# A nanobody against a Bacillus cereus group PPC domain-containing protein

Our target is a PPC domain-containing protein from the Bacillus cereus group: MRGSLLGDDSLDVYKFTVAEPRNLHIAVQNENKIGMTWVLHHESDLQQYVAYGKEQGDSIIESYQAKPGTYYLYVYKYTNQNGTYQLSIN

Our starting nanobody, numbered sequentially along its chain, is: QWQLVESGGGLVQAGGSLRLSCTASGFTLSNSFFGWYRQTAGNEREWVAFIDVEGETDYADSVKGRFTISRDNAKNTVYLQMNSLKPEDTAVYYCAALRLTGRLGYHWGQGTPVTVSS

Backbone model:
Amino acid sequence: MRGSLLGDDSLDVYKFTVAEPRNLHIAVQNENKIGMTWVLHHESDLQQYVAYGKEQGDSIIESYQAKPGTYYLYVYKYTNQNGTYQLSIN
Amino acid sequence: QWQLVESGGGLVQAGGSLRLSCTASGFTLSNSFFGWYRQTAGNEREWVAFIDVEGETDYADSVKGRFTISRDNAKNTVYLQMNSLKPEDTAVYYCAALRLTGRLGYHWGQGTPVTVSS
Repeated sequence: MRGSLLGDDSLDVYKFTVAEPRNLHIAVQNENKIGMTWVLHHESDLQQYVAYGKEQGDSIIESYQAKPGTYYLYVYKYTNQNGTYQLSIN
Repeated sequence: QWQLVESGGGLVQAGGSLRLSCTASGFTLSNSFFGWYRQTAGNEREWVAFIDVEGETDYADSVKGRFTISRDNAKNTVYLQMNSLKPEDTAVYYCAALRLTGRLGYHWGQGTPVTVSS
């Protein structure tokens, strides 16, 4: 999946469902080297993340042992620069 | 009710140092990401520094090597140590916490002015 963070659009939100327990691999490729990251929330507690992305080169990556349910993935920038990214949820 | 309060701004000569503090009240910041931003009149707010929950940091190129962001979770406080200050660093400095309650976004303090004289 390809996304963009442009101008005042500092945040993209992705929603997905996990039917059975599994290991998730979440990667964001930072195509313009802007200040960006991601956080993952489970529907059971929207006030606390269950995972967040860690930088490894141009990638912002983490694996998470997911329980069933609906997840919200927040991809956001903390700098003024605009950029695009490639998202994979595996 | 929560708030972020910046302090430590003031007037300083070029080459000098200041330490800004940002203290949260009404919530605990141990799992929050933080940023420092600055703004001059007529311009948009400019990003300065960022710190994640594990203490990893990022800086704008204009301040790398001179500014250091840090956090003290026991005091619910984030700091910006500003060294080798230049007149170009003159601005109102804002801290922001990234809060994950209902809506993702930065929650802002009210700002602390910094003036660097030549």

All structures and binding changes here are computed predictions, not measurements.

## CDR1, CDR2 and the surface around target Y52

We begin with V53P in the binder's CDR2, where valine rests against target Y52. The outcome is a predicted gain in binding. Proline keeps that contact and adds target Y49, so its compact, rigid ring probably suits this pair of aromatics. This variant becomes our template, the design we build on until another beats it.

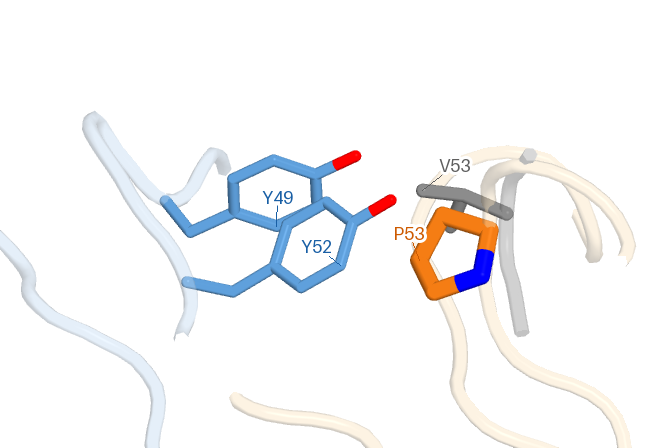
Here is V53P beside target Y49 and Y52, with the old side chain gray, the new one orange and target residues blue. These views use one predicted model apiece and draw its polar contacts as dashes; the text follows the consensus of the predictions, so the two can differ.

Next, take F33Y with D58K. In CDR1, F33 touches target T37, V39, Y52 and Y76; in CDR2, D58 hydrogen-bonds to target Y78. This variant is predicted to engage far less tightly than the template. K58 forms a salt bridge with target E55 but lacks the hydrogen bond, and both Y33 and P53 lose target Y52. Either mutation could be responsible.

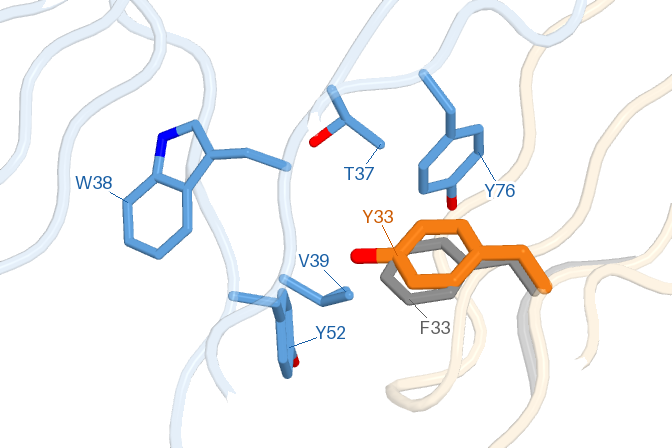
We see F33Y among target T37, V39, Y52 and Y76.

## CDR3 and the acidic tip of CDR2

Now the change is T101A, at a CDR3 threonine lying against target Q47. The modelled hold is neither tighter nor looser. Alanine still reaches Q47, suggesting that the threonine hydroxyl adds little.

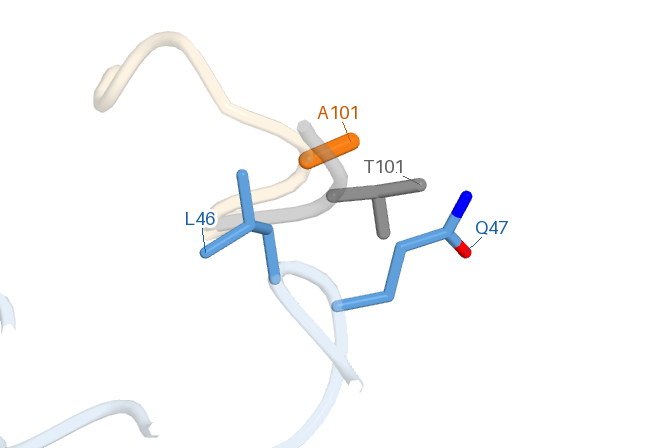
T101A appears next to target L46 and Q47.

E54D shortens a CDR2 side chain that leans on target Y52 and forms a salt bridge with target K54. With it in place, we expect about the same binding. Aspartate retains the bridge and hydrogen-bonds to Y52, so either acid seems to serve.

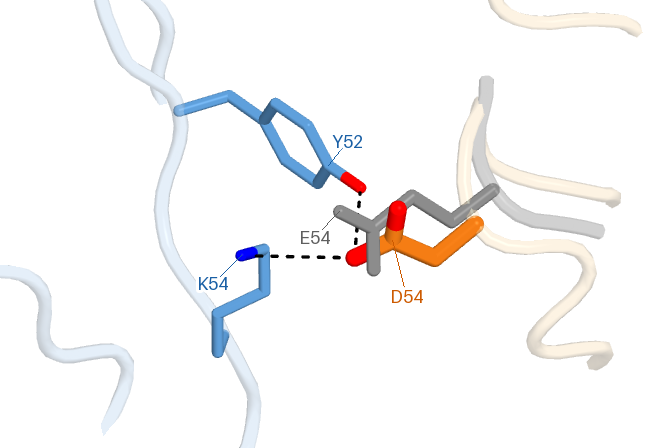
This view shows E54D with target Y52 and K54.

Back in CDR3, L104P replaces a leucine touching target L11 and Y74. The result is no real change in predicted binding. Proline only grazes L11, which suggests the leucine's contacts are dispensable here.

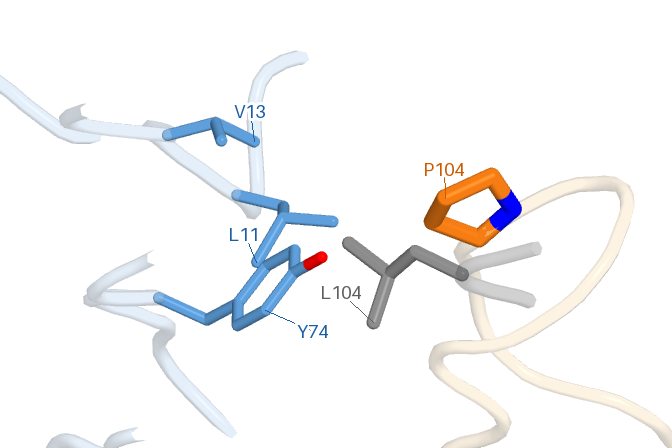
L104P is drawn with target L11, V13 and Y74.

What about L100W? This CDR3 leucine sits against target V39 and Y74. The binder bearing tryptophan is predicted to engage more tightly, and it becomes the template. W100 keeps Y74 and trades V39 for target L46 and Q47, while binder T101 loses its contact. The broad ring may help by covering surface that leucine leaves exposed.

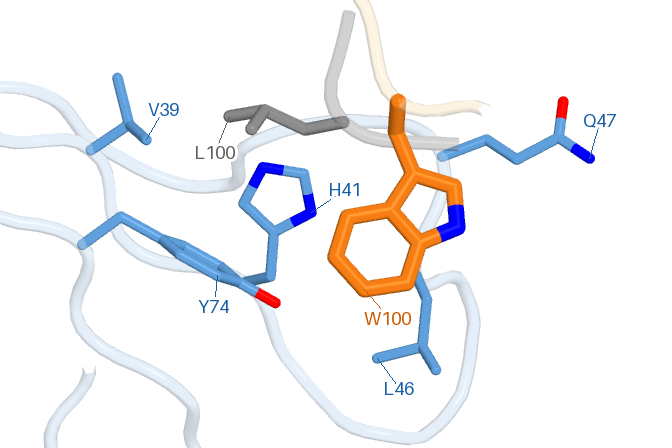
Around L100W we see target V39, H41, L46, Q47 and Y74.

Then comes W100T, exchanging that ring on target L46, Q47 and Y74 for a small polar side chain. The computed hold is looser, so tryptophan stays. T100 hydrogen-bonds to target H41 and Y74 but gives up L46 and Q47, and binder F33 loses target Y49. In this setting, the new bonds apparently don't repay the lost packing.

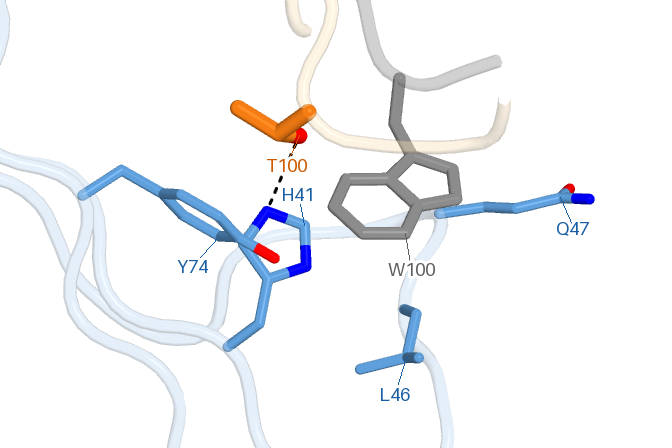
Here is W100T with target H41, L46, Q47 and Y74.

## CDR1 and CDR3 over the target's strands

In the current template, F33 lies against target V39, Y49 and Y52. With F33L, we expect much worse binding. The model cannot place this variant reliably, so we have no new contacts to read. Perhaps leucine is a poor substitute for a flat ring among these tyrosines.

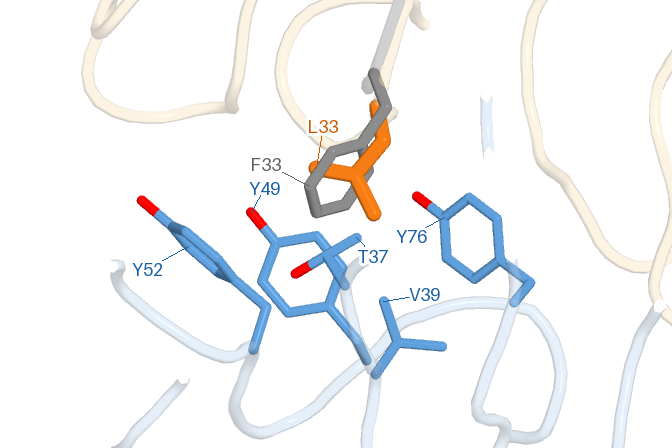
F33L is shown amid target T37, V39, Y49, Y52 and Y76.

F33M replaces the same ring, this time alongside Y106I, at a CDR3 tyrosine touching target Y76 and Y78. The outcome is a predicted loss of binding. M33 meets target T37, V39, Y52 and Y76 but misses Y49, and I106 makes no lasting contact. Losing either aromatic could account for it.

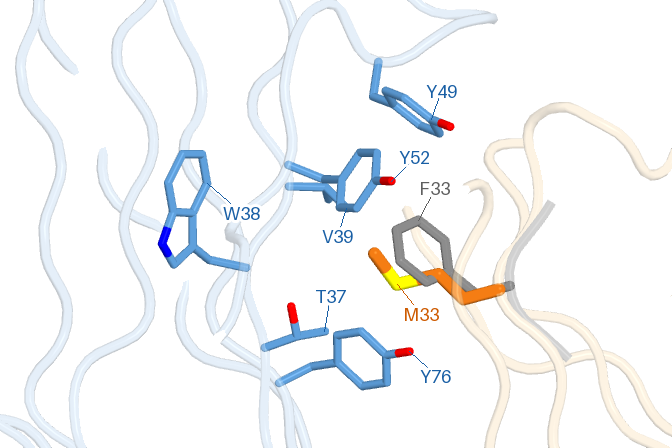
We see F33M facing target T37, V39, Y49, Y52 and Y76.

Now T101A and L104P return together. Binder T101 currently has no stable partner, while L104 touches target L11 and Y74. The variant is predicted to engage about as tightly as the template. A101 brushes target L46 and Q47, and P104 keeps both of leucine's partners. These positions look tolerant, but neither mutation is carried forward.

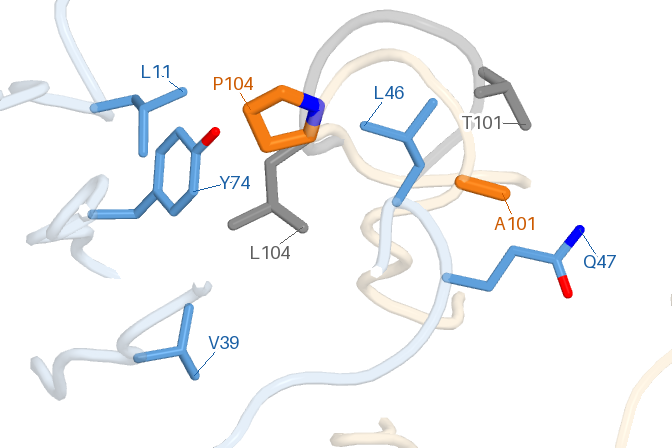
L104P and T101A appear with target L11, V39, L46, Q47 and Y74.

Our next change is L98I, where CDR3 rests on target Y76. Its effect on the modelled hold? Essentially none, so the template keeps leucine. Isoleucine touches the same tyrosine. Elsewhere, binder N31 gains target Q48 and binder L104 gains target Y76, while binder Y106 loses target Y78; these shifts may cancel.

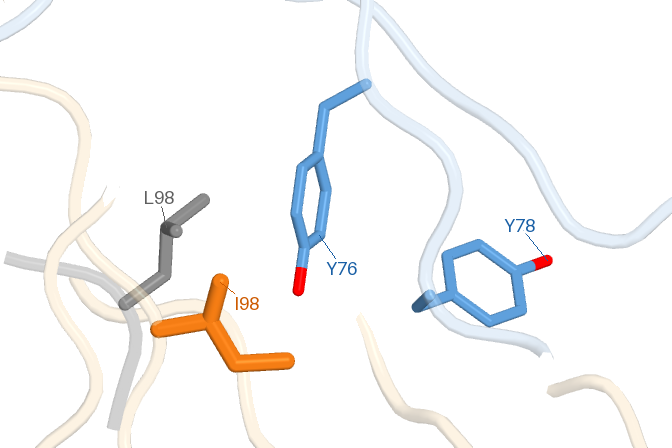
This view places L98I beside target Y76 and Y78.

## CDR2 beside target E55 and Y78

Consider D58V. The binder's aspartate lies against target Y78 and hydrogen-bonds to it, close to the like charge of target E55. With valine in place, the prediction is much worse binding. Valine scarcely reaches either residue, and binder E44 ends up near another acid, target D8. The hold on Y78 seems to be worth more than relief from repulsion.

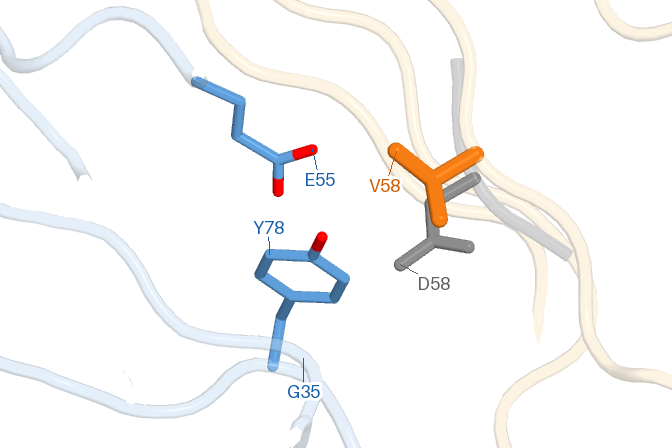
D58V is drawn with target G35, E55 and Y78.

D58W puts a large ring in place of that same partner for target Y78. The outcome is a loss of predicted binding, though milder than with valine. Tryptophan touches and hydrogen-bonds to target E55, perhaps a partial compensation, but both it and binder Y106 lose Y78.

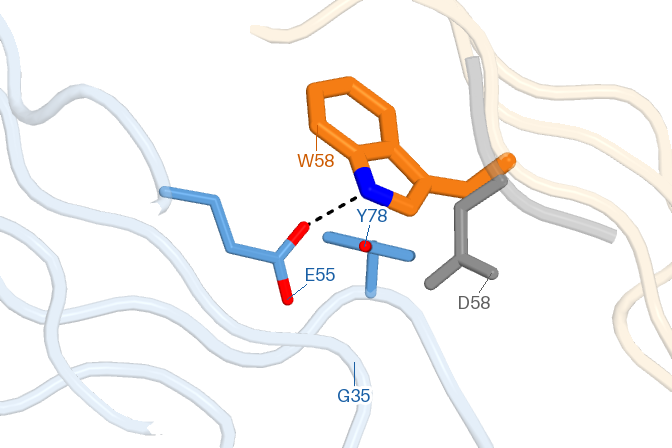
Here is D58W near target G35, E55 and Y78.

## The loops across the tyrosine-rich face

Now pair P53R with L104M. The proline touches target Y49 and Y52, and the leucine target L11 and Y74. This binder is predicted to engage far less tightly than the template, and no dependable arrangement emerges. Since position 104 tolerates proline, we might suspect the long, charged arginine, but neither mutation is tested alone.

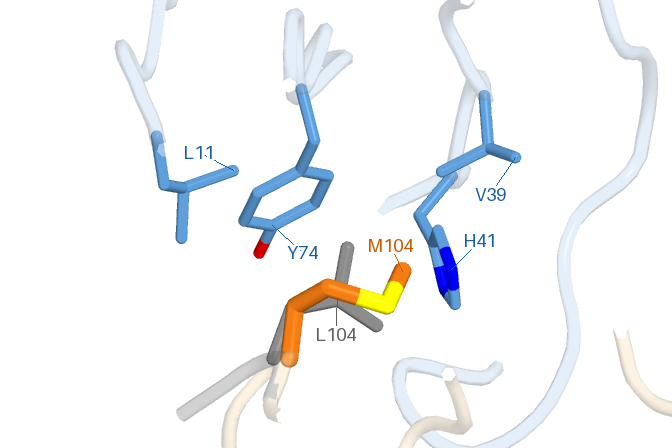
L104M appears among target L11, V39, H41 and Y74.

P53N with W100L changes that proline again, along with the tryptophan on target L46, Q47 and Y74. The computed hold is far looser. N53 hydrogen-bonds to target Y49 and still touches Y52, while L100 meets target V39, H41 and Y49. However, binder D52 loses its contact with target Y52, and binder E54 its backbone hydrogen bond there. A disturbed CDR2, the missing tryptophan, or both may be to blame.

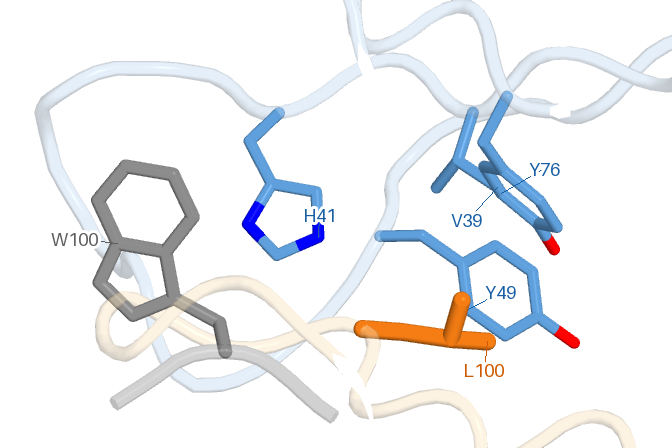
W100L is shown with target V39, H41, Y49 and Y76, the old binder laid onto the new pose.

Next are F33W and Y106S, altering the binder's rings on target V39, Y49 and Y52, and on target Y76 and Y78, respectively. With both in place, we expect much worse binding. W33 keeps phenylalanine's partners, but S106 has no stable contact and binder D52 loses target Y52. New hydrogen bonds to target Q47 and Q48 apparently can't offset the added bulk, the missing tyrosine, or both.

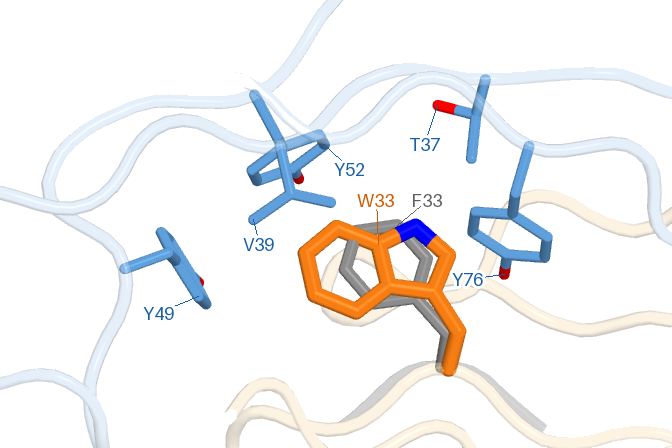
We see F33W against target T37, V39, Y49, Y52 and Y76.

F33I with Y106N takes both rings off those same patches. The outcome is a large predicted loss of binding. The variant's placement is too uncertain for contacts to explain it. It fits a preference for phenylalanine at 33, although Y106N may contribute.

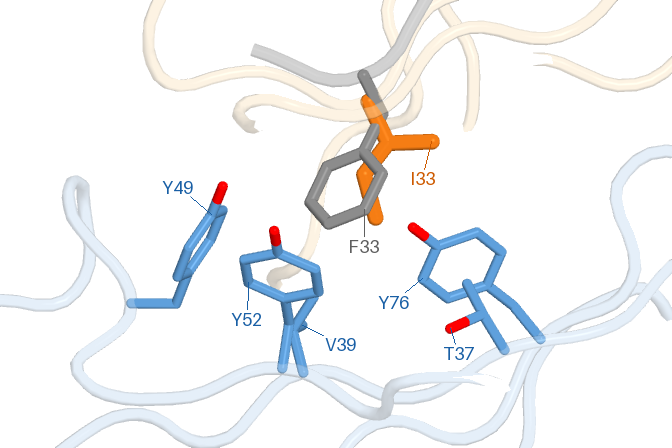
F33I is drawn among target T37, V39, Y49, Y52 and Y76.

D58G removes the side chain that hydrogen-bonds to target Y78. The binder is predicted to engage far less tightly than the template. Again the model finds no convincing placement; the missing bond and a more flexible backbone are both plausible causes.

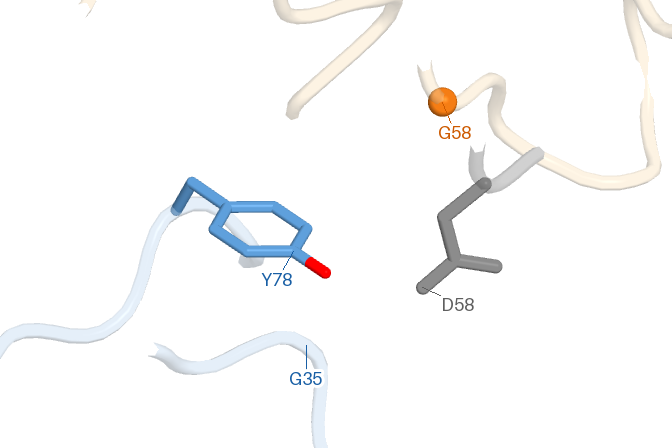
This view shows D58G with target G35 and Y78.

Now combine L98I and W100T, changing the leucine on target Y76 and the tryptophan on target L46, Q47 and Y74. The modelled hold is tighter, and this becomes the template. I98 stays on Y76, while T100 hydrogen-bonds to target H41, including through backbone, and touches Y74 and Y76. Binder G102 gains a backbone hydrogen bond to target Y74 and binder T101 regains target Q47, although binder Y106 loses its contacts.

Remember that, alone, L98I is neutral and W100T is unfavorable in the predictions. Together, the two beta-branched residues may settle CDR3 into a shape that makes better use of its hydrogen bonds.

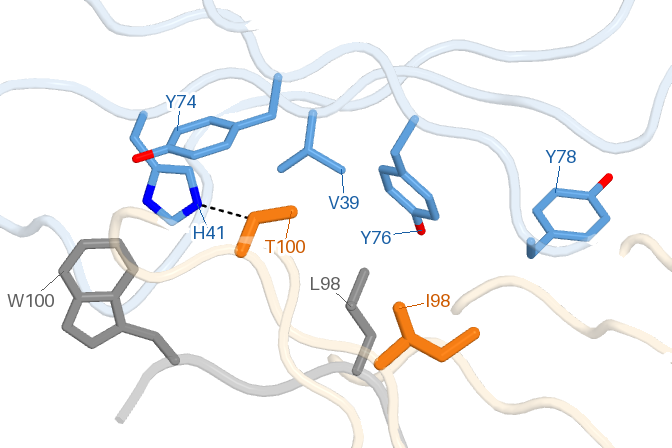
W100T and L98I appear with target V39, H41, Y74, Y76 and Y78, the old binder laid onto the new pose.

## The whole interface

That variant is our best overall. It carries V53P, L98I and L100T relative to the start, and is predicted to bind far better, with a confidently modelled interface.

Its sequence is: QWQLVESGGGLVQAGGSLRLSCTASGFTLSNSFFGWYRQTAGNEREWVAFIDPEGETDYADSVKGRFTISRDNAKNTVYLQMNSLKPEDTAVYYCAAIRTTGRLGYHWGQGTPVTVSS

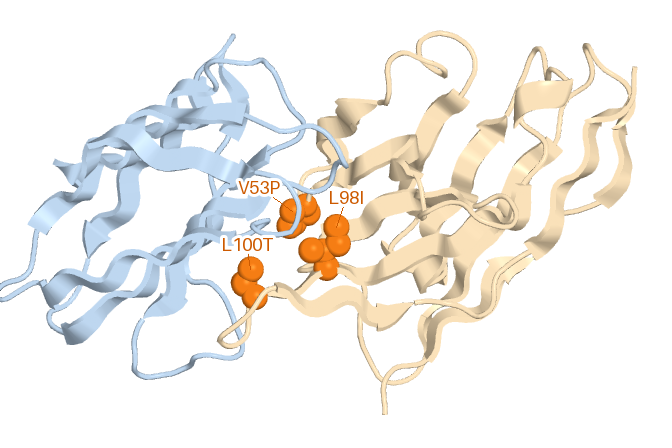
The whole complex has the target in pale blue, the binder in pale orange and the side chains that differ from the start as orange spheres.

So what does this target want? The predictions favor a close fit to its tyrosines: phenylalanine at binder position 33 and proline at 53 against target Y49 and Y52, and aspartate at 58 bonding to target Y78. Either acid at 54 can pair with target K54. Binder Y37, R45, W47 and F50 meet the target's Y78 to N80 loop, though no variant tests them.

In CDR3, the predictions favor isoleucine at 98 together with threonine at 100, facing target H41, Y74 and Y76. With leucine at 98, tryptophan is the preferred residue at 100 among those tried. Positions 101 and 104 look more forgiving.

The predictions argue against replacing D58, even to remove an apparent charge clash, and against giving up F33 or P53, although much of the evidence for those two comes from paired mutations. They also caution against judging T100 without its neighbor at 98.